The target is an SLH domain-containing protein from Eubacteriales, or possibly one domain of it: MEQGLTDTFHPDTPATRADTVTYLWKLAGKPSANDTVTFTDVAPGTEYADAVAWAVEQGITSGTSATTFSPDTTCTRGQIVTFLYRNFAE

The starting binder is an antibody Fv: VH: QVQLVQSGAEVKKPGSSVKVSCKASGGTFSKSLFSWVRQAPGQGLEWMGRITVKSGIANYAQKFQGRVTITADKSTSTAYMELSSLRSEDTAVYYCARDEKVRFGGSYILIMAVWGQGTAVTVSS VL: DIQMTQSPSSLSASVGDRVTITCRASQSVSEFLSWYQQKPGKAPKLLIYAADNLQSGVPSRFSGSGSGTDFTLTITSLQPEDFATYYCQQSHGFGVTFGQGTKVEIK

This is the structural model for those sequences.
């Protein structure tokens, strides 16, 4: 399922941590997370809040502390691009 | 009480592939995460990647992208690591480990609390 | 990748000594730092997680401290069974890296 790769994520463009996990979550089919994950810097009820909870539950990424996710921080592109190609590549 | 039992030692030629198995007993396999860690003779530990069994999604160390594939089979409670295009530098002991989620504030930290016995892979011509 | 550098690479100490091993991360890993012990021919064993939390069944002579980039593992009274190699490991963000290891030899 490659729809959305070109619409929401550009491999050579910097992405935030929130954008990255939201993109991965959408590619995975917007799965629900069973555990409650809370960060002081991630507002409940937003679409990326569900993606953050899923990504942390799945072990794809961690928070930046016990209480923060840092949704607006730019991600390291190498790991993200590689993850996309290994799990979702065309 | 979780136990991890790995497949036996292998001797491989350069250019071939190896697939190591890690059979889990105890715990709930479908809710588990499994890491693969290797150790070349006389060297330190090197994380290769991790699979989340529920989703089937694997996360790989950049060094191994393109050569490693980590999978899980829920029906047999077995995780697998396959490394392709083997070189002599891939001679190592390969460990599987079960990652455990431990509460850390409002989130989790993942720890490798349970380890398999290791699988020796020798790559030589 | 976040690089983890341990110091020293090796050390020799006597039974009863206080041993200190340090681990430095190339960027902040917050408290997402664990310590492992490995004896020859055996799989690694988790000692400490989240910088300073002692894993169940690990003797209280082991302790961890630090946050951010600088971390310390301390053994307050070295025992003969503590002859091993010790690794720090970060799990901050998307990946995992280990330090290069510190070999502790009993004199």
């Amino acid at each position: 399922m490659e729809q959305g790769l070109t619409d929401t994520f550009h491999p050579d463009t910097p992405a935030t941590r929130a954008d990255t996990v939201t993109y991965l979550w959408k590619l995975a089919g917007k799965p629900s997370a069973n555990d409650t994950v809370t960060f002081t810097d991630v507002a409940p009820g937003t679409e990326y809040a569900d993606a953050v909870a899923w990504a942390v539950e799945q072990g794809i990424t961690s928070g930046t502390s016990a209480t923060t996710f840092s949704p607006d921080t730019t991600c390291t592109r190498g790991q993200i691009v590689t993850f996309l190609y290994r799990n979702f590549a065309e | 009480q979780v136990q991890l039992v790995q497949s036996g030692a292998e001797v491989k030629k350069p250019g071939s592939s190896v697939k190591v198995s890690c059979k889990a007993s105890g715990g709930t396999f479908s809710k588990s995460l499994f890491s693969w860690v290797r150790q070349a003779p006389g060297q330190g530990l090197e994380w290769m990647g991790r699979i989340t069994v529920k989703s089937g999604i694997a996360n790989y160390a950049q060094k191994f992208q393109g050569r490693v594939t980590i999978t899980a089979d829920k029906s047999t409670s077995t995780a697998y690591m396959e490394l392709s295009s083997l070189r002599s530098e891939d001679t190592a002991v390969y460990y599987c480990a079960r990652d455990e989620k431990v509460r850390f504030g409002g989130s989790y930290i993942l720890i490798m609390a349970v380890w398999g016995q290791g699988t020796a892979v020798t790559v030589s011509s | 990748d976040i690089q983890m550098t341990q110091s020293p690479s090796s050390l020799s100490a006597s039974v009863g000594d206080r041993v200190t091993i340090t681990c430095r991360a190339s960027q902040s890993v917050s408290e997402f730092l664990s310590w492992y012990q490995q004896k020859p021919g055996k799989a690694p064993k988790l000692l400490i997680y989240a910088a300073d939390n002692l894993q169940s069944g690990v003797p209280s002579r082991f302790s961890g401290s630090g946050s951010g980039t600088d971390f310390t593992l301390t053994i307050t009274s070295l025992q003969p069974e503590d002859f091993a190699t010790y690794y720090c490991q970060q799990s901050h963000g998307f990946g995992v890296t280990f330090g290069q290891g510190t070999k502790v030899e009993i004199k």

The site centres on the target loop from G59 to A66, together with loop residues D35 to F39 and nearby helical residues such as T20, W54 and Q58. VL CDR-L1 and CDR-L3 meet the first loop, VH CDR-H3 touches both, and VH CDR-H2 lies against target W54, Q58, I60 and F83. Numbering runs sequentially along each chain, and binder residues are marked VH or VL. Every structure and outcome here is a computed prediction, and none comes from an assay.

Each mutant is made from, and compared with, the best design so far, called the incumbent.

After VL G93->L, does binding to the target go down? Yes, it is predicted to go down, and the starting design remains the incumbent. In CDR-L3, the backbone of VL G93 hydrogen bonds to target T61 and S62. With leucine, no reliable bound arrangement emerges. Backbone bonds need a close approach, so a bulky, branched side chain may simply not fit.

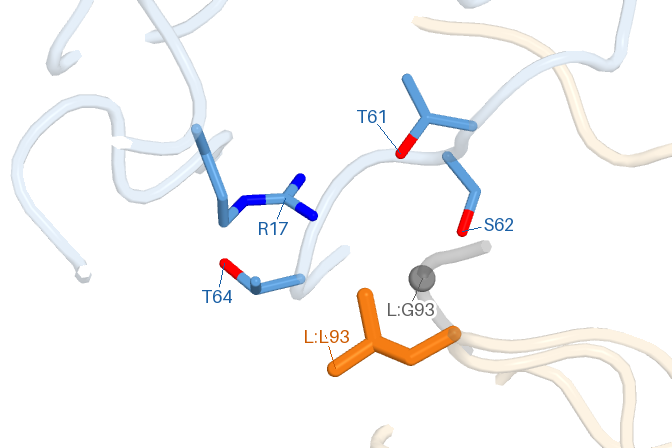
VL G93->L beside target R17, T61, S62 and T64, with the old side chain in gray, the new one in orange and target residues in blue. In every panel, a dashed line is a polar contact in that particular model; the description keeps to bonds found in a majority of the models.

Is binding increased, decreased or unchanged by VH I57->P/VL S91->N? Predicted binding is decreased, and the pair is dropped. VH I57 in CDR-H2 rests on a largely hydrophobic patch of target W54, I60, F83 and N87, while VL S91 in CDR-L3 only grazes target S62. The mutant cannot be placed with confidence. Proline shortens the side chain's reach and constrains the backbone, making it a plausible cause, but neither mutation is tested alone.

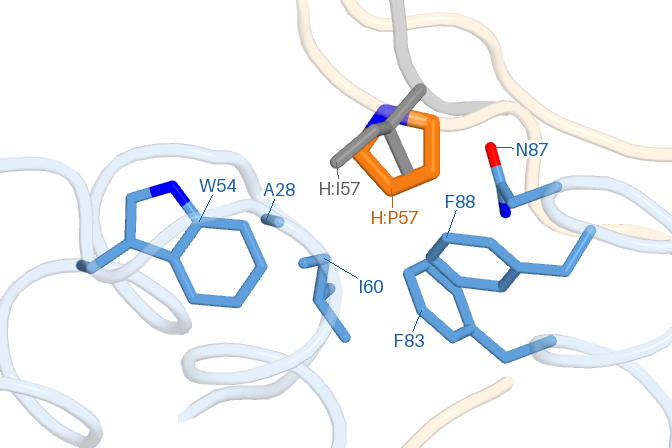
VH I57->P with target W54, I60, F83 and N87.

Does VL F94->I make this a better binder? No, it is predicted to make a worse one, so VL F94 stays. This CDR-L3 ring lies against target T20, I60, T61 and C75, and the isoleucine mutant has no dependable pose. Both residues are hydrophobic, which suggests that the size or flat shape of the ring matters too.

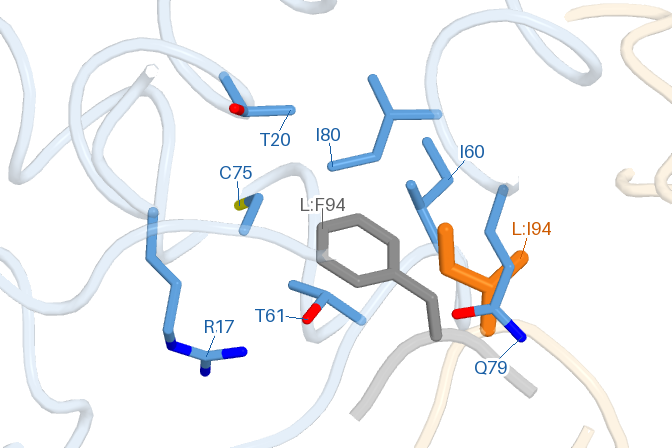
VL F94->I among target T20, I60, T61 and C75.

What verdict does VH T52->S earn? A favourable one: predicted binding goes up, and this mutant becomes the incumbent. The CDR-H2 threonine touches target Q58 and hydrogen bonds to its backbone. Serine still touches that glutamine and now bonds to its side chain, while VH K54 gains a salt bridge with target E57. Removing a methyl group while keeping the hydroxyl may let the loop settle more comfortably against the helix.

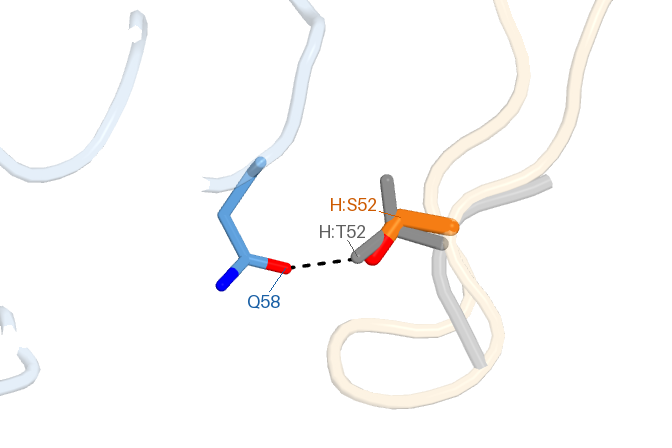
VH T52->S next to target Q58.

With VH D99->L/VL H92->I, does binding fall? No, it is predicted to rise instead, and both mutations enter the incumbent. VH position 99 in CDR-H3 has no lasting contact with the target as either residue. In CDR-L3, VL H92 sits against target T64 and hydrogen bonds to its backbone, whereas isoleucine keeps only the packing.

Elsewhere, VH R50 gains a hydrogen bond to the backbone of target I60, VH L33 meets target G59, and VH Y108 meets target E57, which loses its salt bridge with VH K54. Isoleucine may suit the threonine's methyl group, and leucine may act through the shape of CDR-H3, but their contributions cannot be separated.

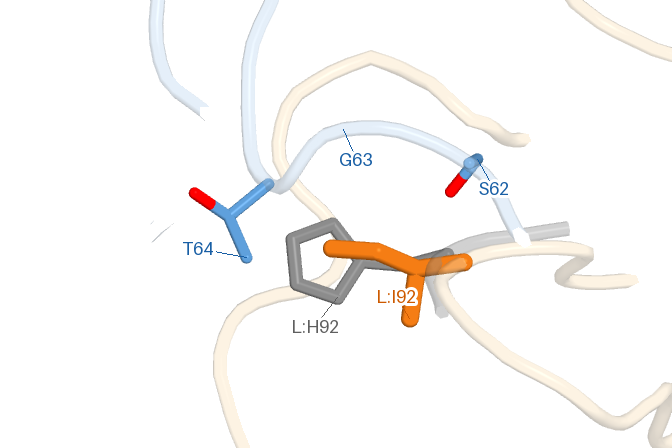
VL H92->I with target S62, G63 and T64.

Would you class binding after VH F104->Y as increased, decreased or unchanged? It is essentially unchanged in the prediction, and the incumbent stands. Either ring at this CDR-H3 position rests on target A66, and the added hydroxyl finds no partner on the target. VH K54 and VH S55 gain polar contacts with target E57 and Q58, respectively. In exchange, VH L33 and VH L110 leave target G59, and VH R50 loses its bond to target I60. These shifts may roughly cancel.

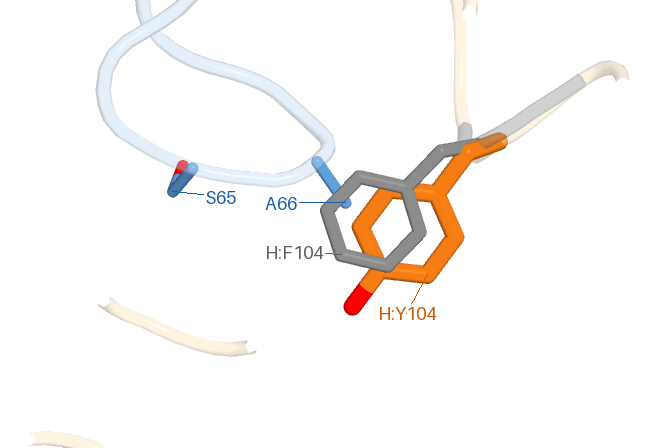
VH F104->Y near target S65 and A66.

Is the binder better for VH G105->Q/VL I92->N? No, it is predicted to be far worse, and neither mutation is kept. VH G105 in CDR-H3 only brushes target A66, and VL I92 leans on target T64. The double mutant yields no trustworthy pose. Glutamine could disturb a turn that relies on glycine's flexibility, and polar asparagine could be a poor substitute for isoleucine's packing. Either or both may be responsible.

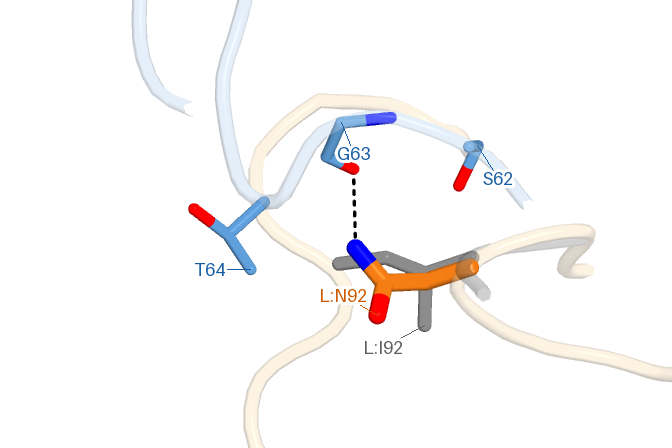
VL I92->N beside target S62, G63 and T64.

How should we judge VH G106->A? Favourably: computed binding goes up, and this is the new incumbent. The CDR-H3 glycine makes backbone-to-backbone hydrogen bonds with target T38 and A66. Alanine keeps the bond to A66, gives up the one to T38, and packs against target F39. Its methyl group probably fills a small space beside that ring and may also stiffen the loop.

The neighbours adjust as well. VH R103 leaves the backbone of target T36 and takes over the salt bridge to target D35 from VH K101. VH S107 bonds to the backbone of target G63, and VH Y108 reaches target V56. In CDR-H2, VH S52 loses its bond to target Q58.

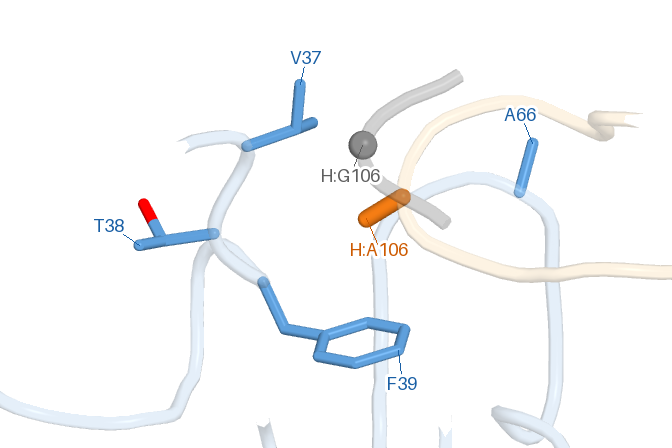
VH G106->A with target V37, T38, F39 and A66.

Does binding weaken after VL S30->D? No, it is predicted to stay about level, so the serine is retained. In CDR-L1, VL S30 touches target S65, and aspartate touches both S65 and T64. The new negative charge forms no salt bridge on this uncharged stretch, which may be why the extra contact brings no clear benefit.

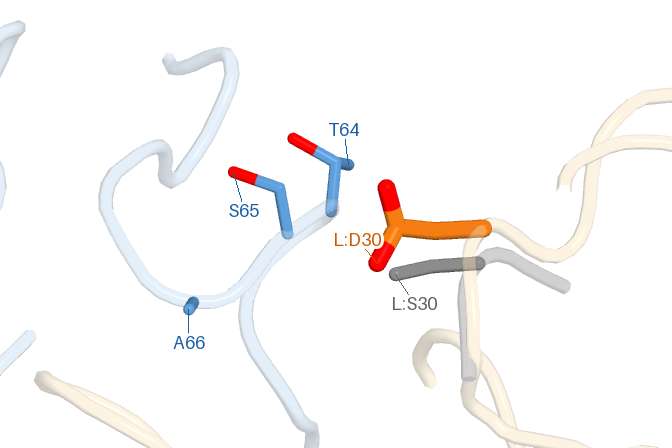
VL S30->D near target T64, S65 and A66.

Which describes binding after VL I92->A: increased, decreased or unchanged? Decreased, by a large predicted margin, and the isoleucine stays. Where isoleucine packs against target T64, alanine loses that contact and merely skims target S62. New contacts from VH K54 to target Q58 and from VH A106 to target T38 do not compensate. This single mutation suggests that the position needs enough bulk to cover T64. It also fits the poor result of the asparagine-containing pair, without proving the cause there.

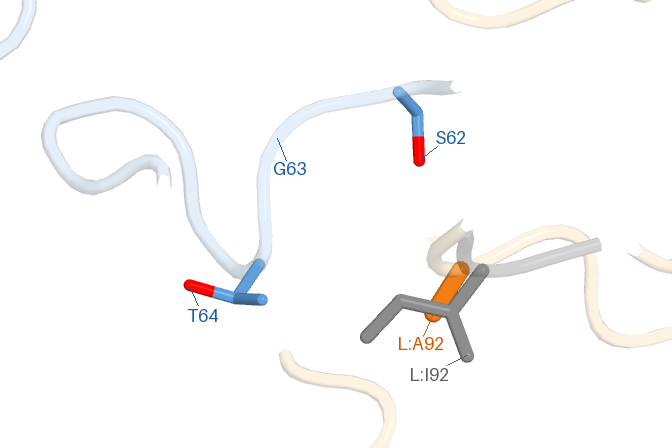
VL I92->A alongside target S62, G63 and T64.

Does VH L33->I/VL S30->D give a better binder? No, it is predicted to be much the same, and the incumbent is kept. VH L33 in CDR-H1 lies against target G59, while isoleucine makes only glancing contact with target Q58 and G59. VL D30 touches target S65 as the serine does, and VH S52 recovers its bond to target Q58. Since the aspartate is about neutral alone, the looser contact at VH position 33 probably costs little.

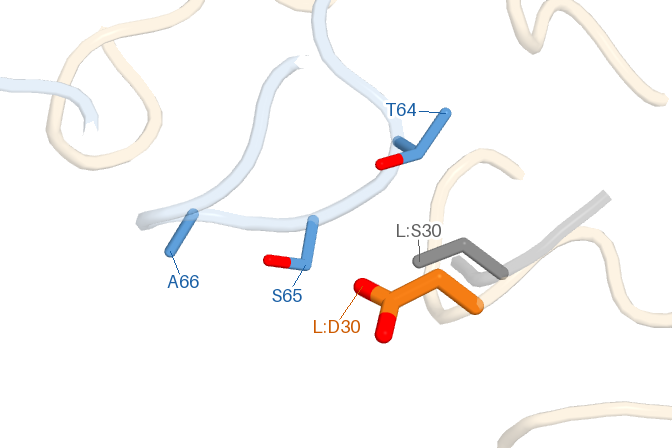
VL S30->D with target T64, S65 and A66.

What is the verdict on VL G93->S? Neutral: modelled binding is about flat, and glycine remains. Serine preserves the backbone bonds to target T61 and S62 and adds a hydrogen bond to target R17. VH S52 again bonds to target Q58. Set beside the leucine mutant, this suggests room for a small side chain but not a large one. The extra bonds may do little more than replace bonds to water.

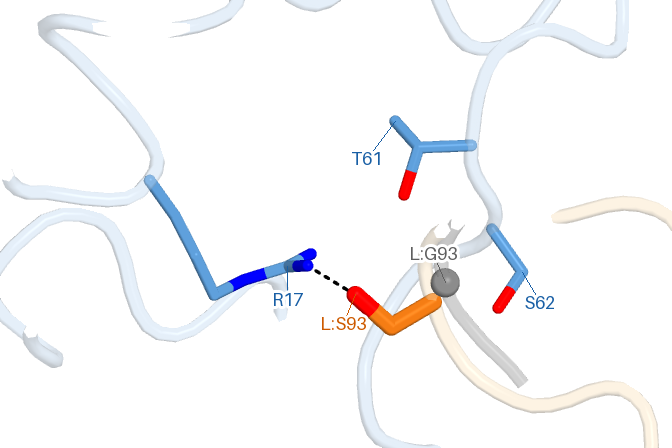
VL G93->S beside target R17, T61 and S62.

Once VL S91->T is made, does binding drop? No, the prediction stays about level, and the incumbent is unchanged. Serine and threonine alike make only faint contact with target S62 from this CDR-L3 position, and VH S52 regains its bond to target Q58. A conservative mutation with so little direct contact seems to matter little.

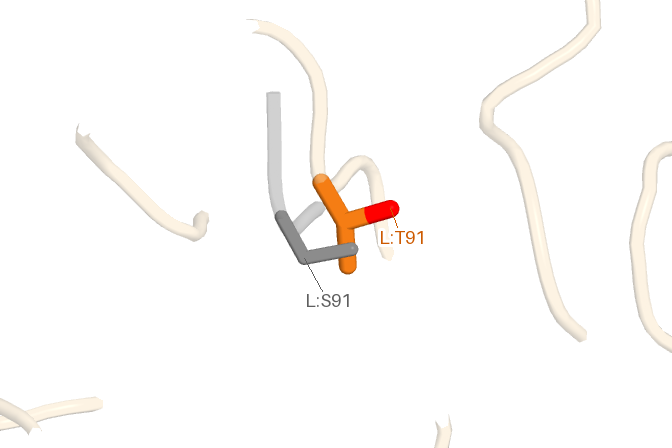
VL S91->T, with no target residue near enough to be drawn.

Does VH R50->I/VH Y108->K leave binding increased, decreased or unchanged? Greatly decreased, according to the prediction, so the pair is discarded. VH R50 in CDR-H2 hydrogen bonds to the backbone of target G59 and I60. Isoleucine's side chain cannot do this and makes no stable contact. VH Y108 in CDR-H3 hydrogen bonds to target D35 and lies against target V56 and E57. Lysine forms a salt bridge with D35 and still touches V56, but loses E57.

VH R103 also loses its own salt bridge to target D35, and VH N59 its bond to the backbone of target I60. VH S107 leaves target F39 and gains a bond to the backbone of target S65. The lysine bridge thus appears only to replace an existing one, although the loss cannot be assigned to either mutation alone.

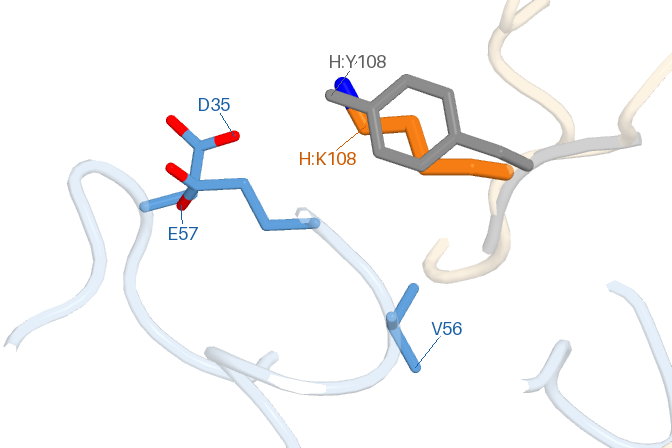
VH Y108->K with target D35, V56 and E57.

Does VH S107->R improve the binder? No, it is predicted to be much worse, and the serine is kept. VH S107 in CDR-H3 tucks against target F39 and hydrogen bonds to the backbone of target G63. With arginine, no convincing bound pose is found. A long, charged side chain probably cannot occupy the space that suits a small hydroxyl.

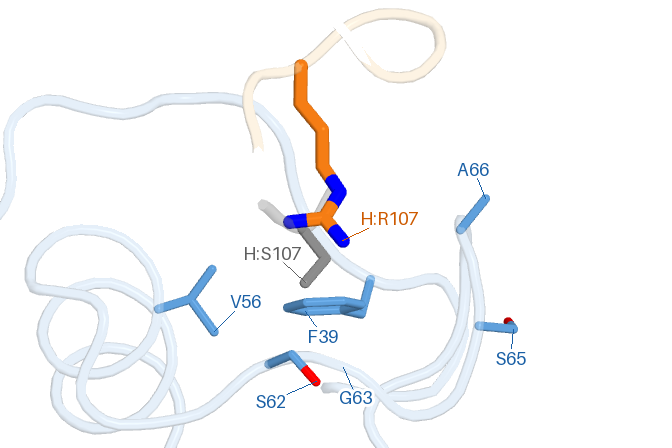
VH S107->R laid onto the incumbent's pose, with target F39, V56, S62, G63, S65 and A66.

The best design overall carries VH T52->S/VH D99->L/VH G106->A/VL H92->I. Its predicted binding is far better than that of the start, and its interface is modelled with confidence.

Its sequences are: VH: QVQLVQSGAEVKKPGSSVKVSCKASGGTFSKSLFSWVRQAPGQGLEWMGRISVKSGIANYAQKFQGRVTITADKSTSTAYMELSSLRSEDTAVYYCARLEKVRFGASYILIMAVWGQGTAVTVSS VL: DIQMTQSPSSLSASVGDRVTITCRASQSVSEFLSWYQQKPGKAPKLLIYAADNLQSGVPSRFSGSGSGTDFTLTITSLQPEDFATYYCQQSIGFGVTFGQGTKVEIK

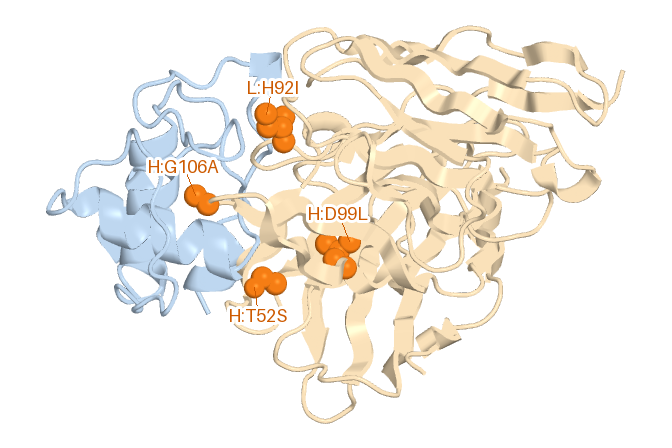
The whole final complex, with the target in pale blue, the binder in pale orange and side chains that differ from the start as orange spheres.

The predictions favour a binder that hydrogen bonds to the target loop from G59 to A66, largely through that loop's backbone. VH R50, VH N59, VH A106, VH S107 and VL G93 supply these bonds. The closest positions favour small residues: alanine at VH 106 and serine at VH 107 beside target F39, and glycine or serine at VL 93. Serine is also preferred to threonine at VH 52, though its bond to target Q58 does not persist.

Around these, the predictions favour substantial nonpolar side chains. VL F94 provides a ring against target T20, V21, I60, T61, V81 and F83, VL I92 covers target T64, and VH I57 rests on target L24, W54 and I60. Target D35 is met by VH R103 and VH Y108. VH L99 is carried along without a direct contact or a separate test.

The predictions argue against large side chains at VL 93 or VH 107, against shrinking VL I92 to alanine, and against trading the ring of VL F94 for isoleucine. Replacing VH I57, VH G105, VH R50 or VH Y108 calls for caution, though each is tested only in a pair. The modest mutations tried at VL 30, VL 91, VH 33 and VH 104 appear tolerated but bring no predicted gain.